The target is an enzyme related to lactoylglutathione lyase and catechol 2,3-dioxygenase. Its binding site is a surface of β-strands and neighbouring loops, where aromatic side chains mix with histidines and charged groups.

Target sequence: MAQNSVEESITNVKRLGHVAIRVQDVDRAKAFYIRLGMQLVWDDQDWCYLEAGPSRDGLALLGPGYKAAGPHFAFHFNKKSEVEKAHAELLESGVQVGSLHSHRDGTASFYLKDPEGNWLEMLYHPPEGIPSNQ

The binder is a nanobody, whose three binding loops are called CDR1, CDR2 and CDR3.

Starting sequence: EVQLVESGGGLVQAGGSLRLSCAASGFLSRIVRDEWYRQAPGKQRVVVASITFYGFTSYSNSVKGRFTISRDNAKNTVYLQMNSLKPEDTAVYYCAATKVIFMEHFRPYWGQGTQVTVSS

Predicted structure:
């Protein structure tokens, strides 16, 4: 049985594109996710990044020594302008959002917290957009 | 700053082969992925082959078994071997290299493209 109506959304997210989680033993966690069929994209001493499937759904494993970021998840957008629009719509609605990082190379991102305090990111990076010099 | 230059495109008859090259120069550390994309007239640019820093490869269904991506680290060059070419492979082919800036933040670099035309 289908719902007849929904509340108007503040913005329109597209794809849940990656999740970052804290792990105590990066090598052990990495090996586990590779056995689940994920592909290793990048490996560093205190973190790694893996992807699954043709959509490149991402998983970042953050070791105890990795300080540049904490746990979060990210919605990926198809255009830089969609991230910019989402930022403006959230600000207009009164949601607290971090600074918009919109770069000439075509990437754009910002962070915010949900009402429970979990970090999330709105992100666009090529090549999911128009391939050009920017 | 990464500079990518494609070469090896041209006109080939259906059933033939071509090998594309993508020569990279500049600061090449932290490149996590090299890819070939193609864009047919009036269509979106789509990925056809990828190779990660660690050597994992993937291919679109339309080219599996016919195309092979490889990398020569000594020459900083990525190749696309295209066999059993079909007219629907006609497109501008672009190479892309993606750097990791930090953790999940990636920055792509693109070449200028090379035309491949497959005649029947």
């Amino acid at each position: 049985m289908a719902q007849n109506s929904v509340e108007e959304s503040i913005t329109n997210v597209k794809r849940l594109g990656h999740v970052a989680i804290r792990v105590q033993d990066v090598d052990r966690a990495k090996a586990f996710y590779i056995r689940l069929g994920m592909q290793l994209v990048w490996d560093d001493q205190d973190w790694c990044y893996l992807e699954a499937g043709p959509s490149r759904d991402g998983l970042a494993l953050l070791g105890p020594g990795y300080k540049a970021a904490g746990p979060h998840f990210a919605f990926h957008f198809n255009k830089k302008s969609e991230v910019e629009k989402a930022h403006a719509e959230l600000l207009e609605s009164g949601v607290q959002v971090g600074s918009l990082h919109s770069h000439r190379d075509g990437t754009a991102s910002f962070y915010l917290k949900d009402p429970e305090g979990n970090w999330l990111e709105m992100l666009y990076h090529p090549p999911e957009g128009i391939p050009s010099n920017q | 700053e990464v500079q990518l230059v494609e070469s090896g495109g041209g006109l080939v008859q259906a059933g033939g082969s071509l090998r594309l090259s993508c020569a990279a120069s500049g600061f090449l550390s932290r490149i996590v992925r090299d890819e070939w994309y193609r864009q047919a007239p009036g269509k979106q640019r789509v990925v056809v082959a990828s190779i990660t820093f660690y050597g994992f490869t993937s291919y679109s269904n339309s080219v599996k078994g016919r195309f092979t991506i490889s990398r020569d680290n000594a020459k900083n060059t990525v190749y696309l071997q295209m066999n059993s070419l079909k007219p629907e492979d006609t497109a501008v082919y672009y190479c892309a290299a993606t750097k990791v800036i930090f953790m999940e933040h990636f920055r792509p670099y693109w070449g200028q493209g090379t035309q491949v035309t497959v005649s029947s």

Every structure and binding outcome here is a computed prediction, with no laboratory measurement behind it. Residues are numbered sequentially along each chain, without an antibody numbering scheme. Each candidate is made by editing the baseline, the best nanobody so far, and is compared with it.

What does Arg107→Asn in CDR3 do?

Result: The candidate ranks lower. Arg107 lies against target Asp105 and forms a salt bridge with it, which the shorter, neutral asparagine cannot do. That may explain the drop, but the variant has no reliable bound model to check.

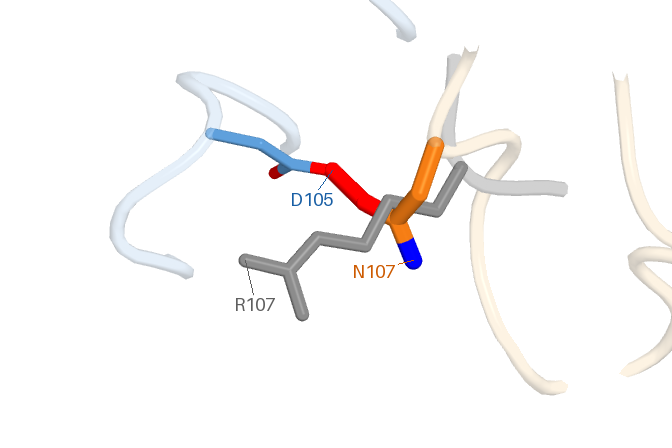
Arg107→Asn beside target Asp105, with the old side chain in gray, the new one in orange and the target's residues in blue. Each close-up shows one of several predicted models, with close polar atoms joined by dashes; a bond that most other predictions lack is treated as absent in the text.

How does Phe106→Asp, one position earlier, fare?

Result: Predicted binding is weaker. Phe106 rests against target Tyr49, and a small, charged aspartate is probably a poor partner for that aromatic ring. Where the aspartate would sit is uncertain.

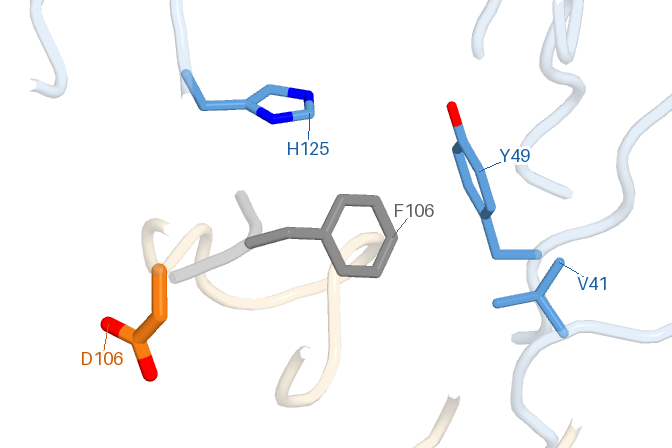
Phe106→Asp, laid onto the earlier design's pose, with target Val41, Tyr49 and His125.

What happens with Phe53→Leu/Pro108→Glu?

Result: The pair ranks lower. In the baseline, Phe53 of CDR2 meets target Trp42, and Pro108 of CDR3 meets target Pro126. Either nonpolar contact could suffer, but the variant cannot be placed with confidence and the two effects cannot be separated.

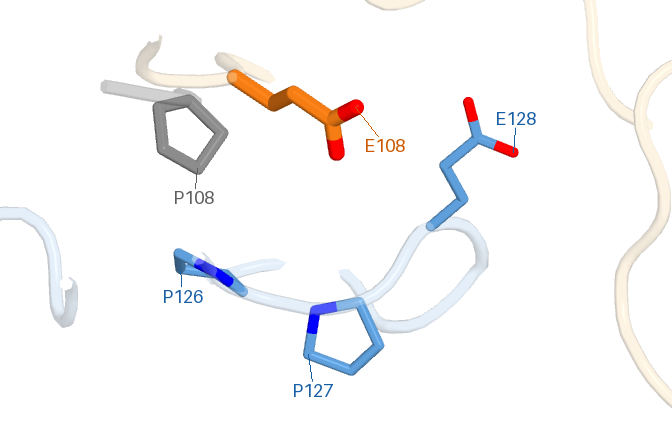
Pro108→Glu with target Pro126, Pro127 and Glu128.

How does Arg33→Gln/Glu104→Ser, which removes two charges, compare?

Result: It is predicted to bind more weakly. Arg33 in CDR1 forms a salt bridge with target Glu51 while lying against the like-charged target Arg56. Glu104 in CDR3 touches target His18 and Tyr49, close to the like-charged target Glu121. The edits thus remove an attraction along with two possible repulsions. No dependable pose emerges, and neither edit can be blamed alone.

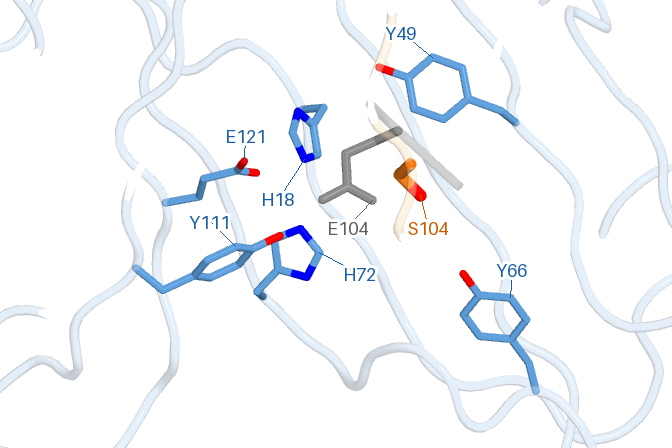
Glu104→Ser, laid onto the earlier design's pose, among target His18, Tyr49, His72 and Glu121.

What follows from Met103→Trp in CDR3?

Result: This candidate ranks lower. Met103 nestles among target Trp47, Ala60, Leu62, Tyr66 and Ala69. A rigid double ring may be too bulky for this largely hydrophobic pocket, though the modelled complex is too uncertain to confirm that.

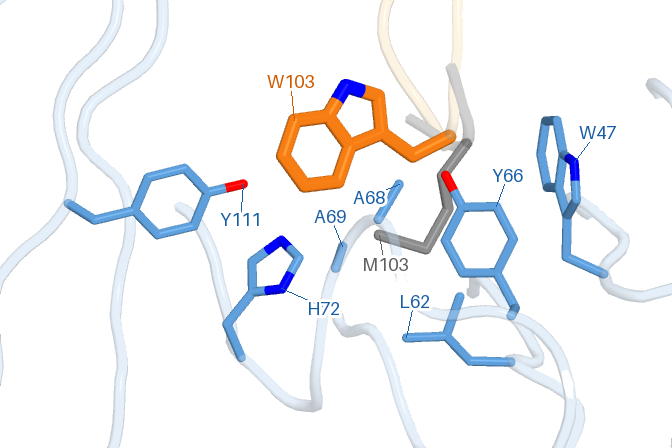
Met103→Trp among target Trp47, Leu62, Tyr66 and Ala69.

How does Phe106→Leu perform?

Result: Predicted binding is weaker, and the starting design remains the baseline. Leucine keeps the position facing target Tyr49 hydrophobic, yet gives no trustworthy pose. Since aspartate also falls short, the size or flat shape of the phenylalanine ring seems to matter.

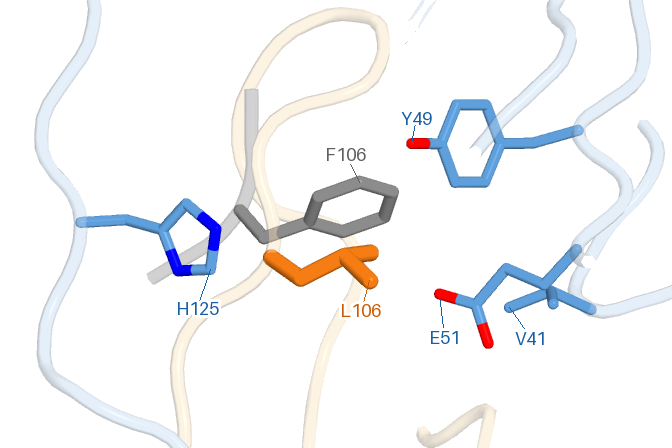
Phe106→Leu with target Val41, Tyr49, Glu51 and His125.

What is the effect of Met103→Val?

Result: The candidate ranks far higher and becomes the baseline. Valine keeps the contacts with target Trp47, Leu62 and Tyr66, gives up target Ala60 and Ala69, and gains a hydrogen bond from its backbone to target Tyr66. A compact hydrophobic side chain may let the loop settle more comfortably than methionine or tryptophan does, even though it touches less of the pocket than methionine.

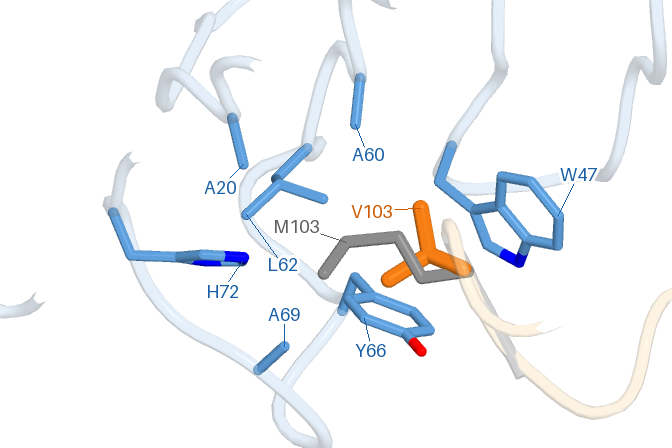
Met103→Val among target Trp47, Ala60, Leu62, Tyr66 and Ala69.

With Val103 in place, what does Glu104→Gly do?

Result: It is predicted to bind more tightly, and Gly104 is carried forward. In the Val103 design, the glutamate contacts target His18 and Tyr49 and hydrogen-bonds to target His72, but sits near the negative charge of target Glu121. Glycine only grazes this region, while the binder's neighbouring His105 gains contact with target Glu121. Relief from repulsion or crowding plausibly outweighs the lost hydrogen bond.

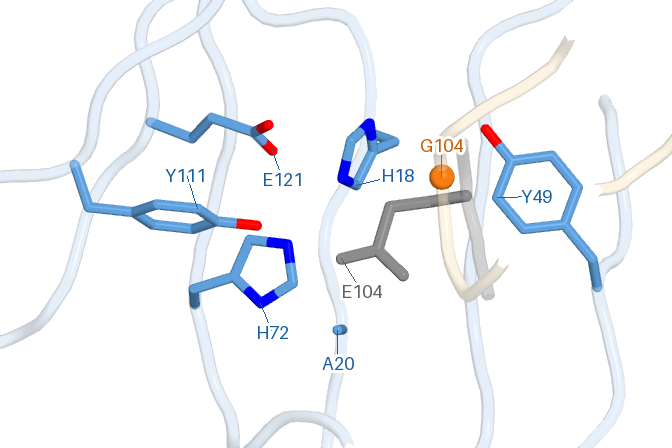
Glu104→Gly with target His18, Tyr49, His72 and Glu121.

How does Ser50→Thr in CDR2 compare?

Result: The ranking is about the same, so Ser50 stays. Both side chains carry a hydroxyl, and both residues hydrogen-bond to target Arg56. Elsewhere, the salt bridge from binder Arg107 to target Asp105 disappears, which suggests that this bridge is not essential in the current design.

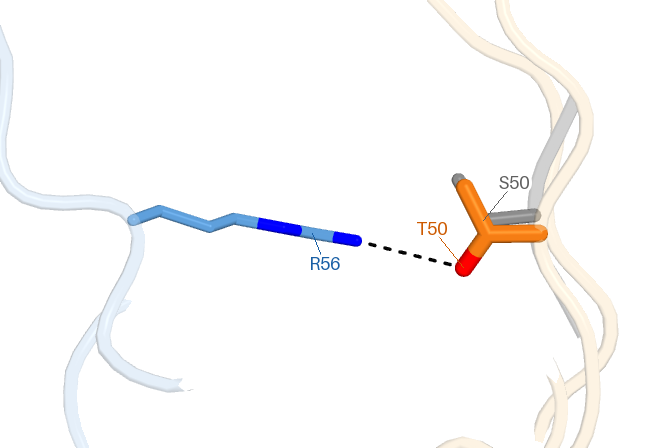
Ser50→Thr beside target Arg56.

What happens with Arg33→Tyr?

Result: Predicted binding is far weaker. Tyrosine would avoid the like-charge encounter with target Arg56, but it cannot replace the salt bridge to target Glu51. Losing that bridge is a likely cost, although no reliable pose shows what the tyrosine does.

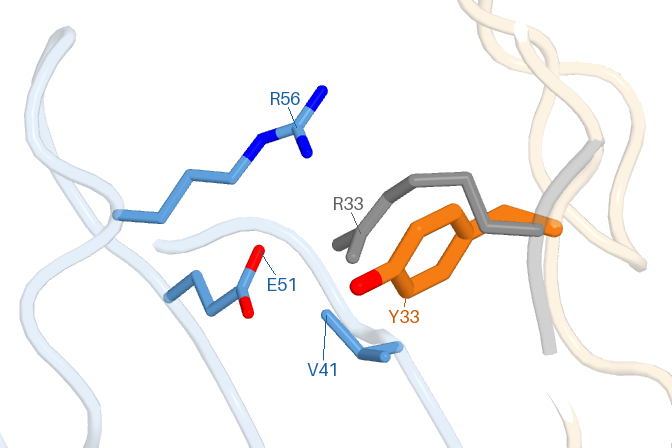
Arg33→Tyr, laid onto the earlier design's pose, with target Val41, Glu51 and Arg56.

How does the CDR2 pair Phe53→Arg/Phe56→Ser fare?

Result: It ranks higher, and both edits enter the baseline. Arg53 lies against target Trp42 as the phenylalanine did, and arginine's flat, positive end can pair well with an aromatic ring. Ser56 only brushes target Gln39, where Phe56 made fuller contact, so a ring may be unnecessary beside this polar residue. Binder Val103 also loses touch with target Leu62. Neither edit is tested alone, so the credit belongs to the pair.

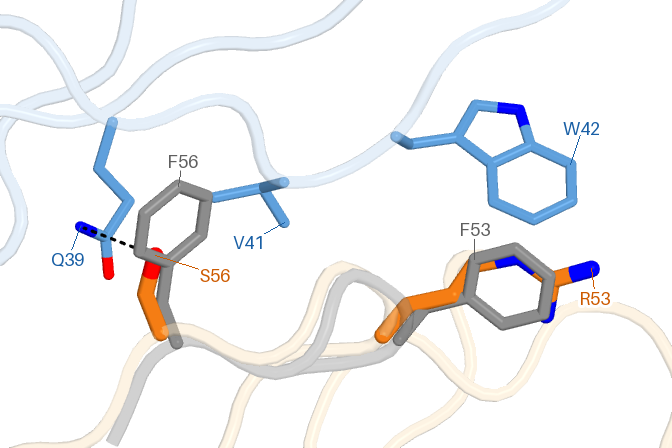
Phe53→Arg/Phe56→Ser with target Gln39, Val41 and Trp42.

What does the charge reversal Arg33→Glu bring?

Result: The candidate ranks far lower. Glutamate might in principle pair with target Arg56, but it would also put a negative charge near target Glu51, the arginine's salt-bridge partner. Its placement is unresolved. Taken with the tyrosine variant, this suggests that target Glu51 is the charge to match.

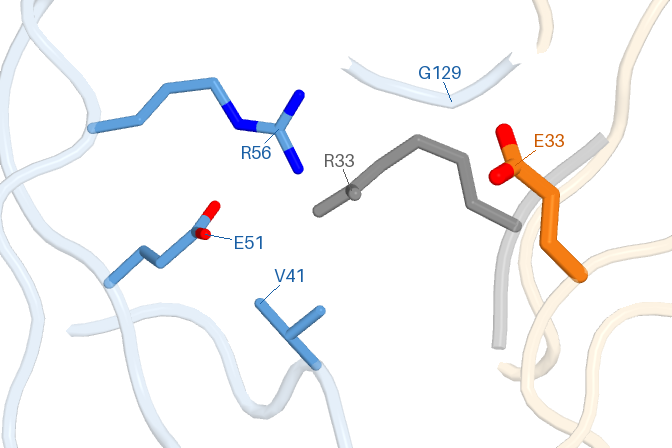
Arg33→Glu with target Val41, Glu51, Arg56 and Gly129.

What is the effect of Val103→Phe/Gly104→Glu?

Result: It is predicted to bind far more weakly. Phe103 keeps valine's contacts with target Trp47 and Tyr66 and adds target Ala60, Leu62, Ala69 and His72. Glu104 hydrogen-bonds to target His18 and His72, but brings negative charge back beside target Glu121, and binder Val100 loses contact with target Trp47. Crowding and repulsion may outweigh the added contacts, with each edit's share unknown.

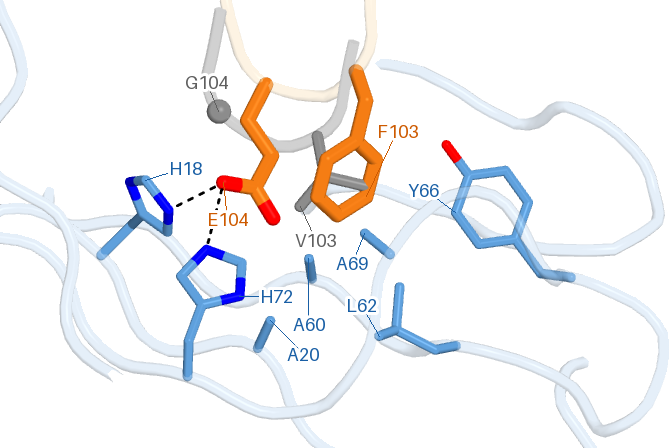
Val103→Phe/Gly104→Glu among target His18, Ala60, Leu62, Tyr66, Ala69 and His72.

How does Arg30→Val in CDR1 perform?

Result: Predicted binding is weaker. The long arginine lies against target Trp42, which valine scarcely reaches, so reduced cover of that ring is a plausible cause. Binder Glu35 also comes near the like-charged target Glu128, which may add to the cost.

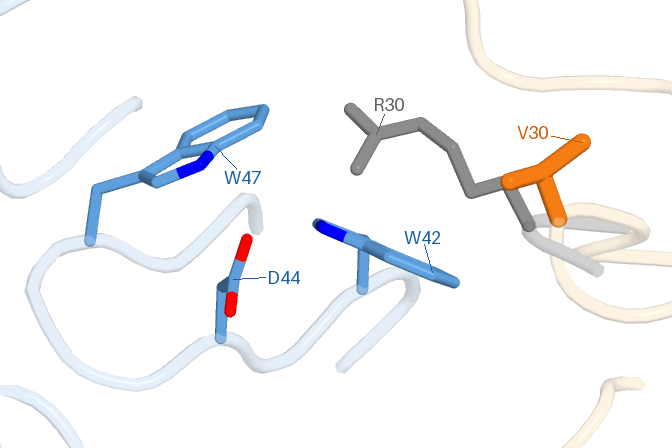
Arg30→Val with target Trp42, Asp44 and Trp47.

What follows from Val100→Pro in CDR3?

Result: This candidate ranks far lower. Valine touches both target Trp42 and Trp47, whereas proline keeps only the first. Binder Phe106 also loses a contact with target His125, although binder Val103 regains target Leu62. Proline restricts the backbone, and these scattered changes suggest that it shifts the loop.

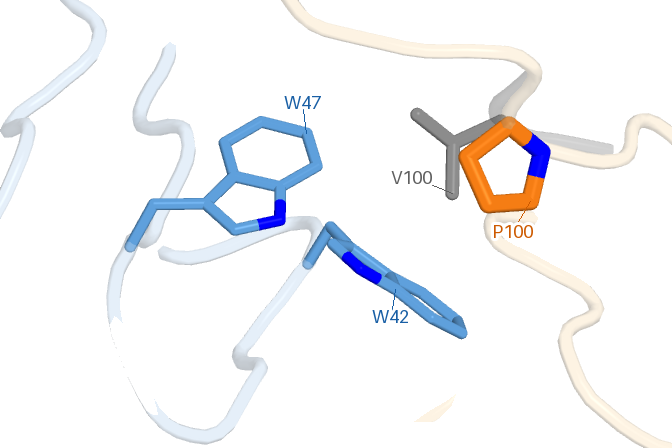
Val100→Pro with target Trp42 and Trp47.

What does Thr52→Leu in CDR2 do?

Result: Predicted binding is essentially unchanged, and Thr52 stays. Threonine rests on target Gln39, while leucine only skims target Gln39 and Leu40. New contacts elsewhere, including a salt bridge from binder Arg33 to target Glu128, bring no clear net gain.

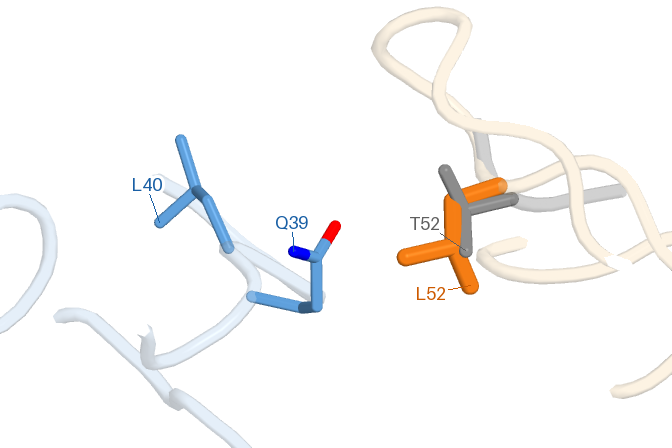
Thr52→Leu with target Gln39 and Leu40.

The best design overall carries Phe53→Arg/Phe56→Ser/Met103→Val/Glu104→Gly. It ranks far higher than the start, and its interface is predicted with confidence.

Final sequence: EVQLVESGGGLVQAGGSLRLSCAASGFLSRIVRDEWYRQAPGKQRVVVASITRYGSTSYSNSVKGRFTISRDNAKNTVYLQMNSLKPEDTAVYYCAATKVIFVGHFRPYWGQGTQVTVSS

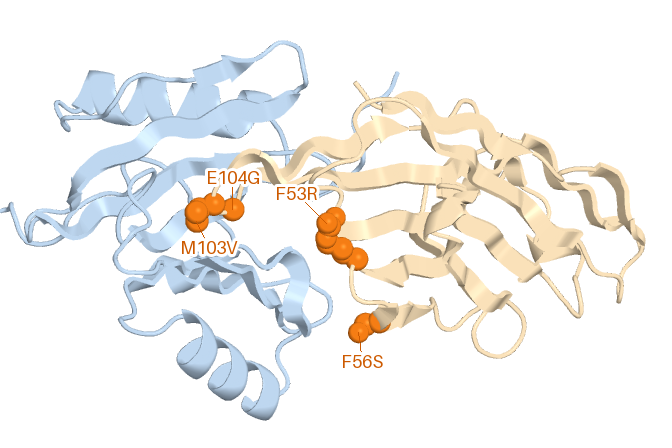
The whole final complex, with the target in pale blue, the binder in pale orange and the side chains that differ from the start as orange spheres.

Against this target, the predictions favor a CDR3 with compact side chains at its centre. Val103 sits against target Trp47 and Tyr66, Gly104 keeps negative charge away from target Glu121, and Val100 spans target Trp42 and Trp47. Further along, they favor aromatic Phe106 against target Tyr49 and His125, and arginine over asparagine at position 107, beside target Asp105. Binder His105 hydrogen-bonds to target Glu121 and binder Tyr54 to the backbone of target Asp43, though no edit tests either.

In CDR1 and CDR2, the predictions favor positive Arg33 opposite target Glu51 and long Arg30 reaching target Trp42. Arg53 meets the same tryptophan and is favored together with a small, polar Ser56. Binder position 50 accepts serine or threonine beside target Arg56, and position 52 accepts threonine or leucine.

The binder changes to avoid, by these predictions, are bulk at 103, glutamate at 104, proline at 100, and loss of the ring at 106 or the positive charge at 33. Added contacts alone are a poor guide here, since the smaller residues at 103 and 104 touch less of the target and still give stronger predicted binding.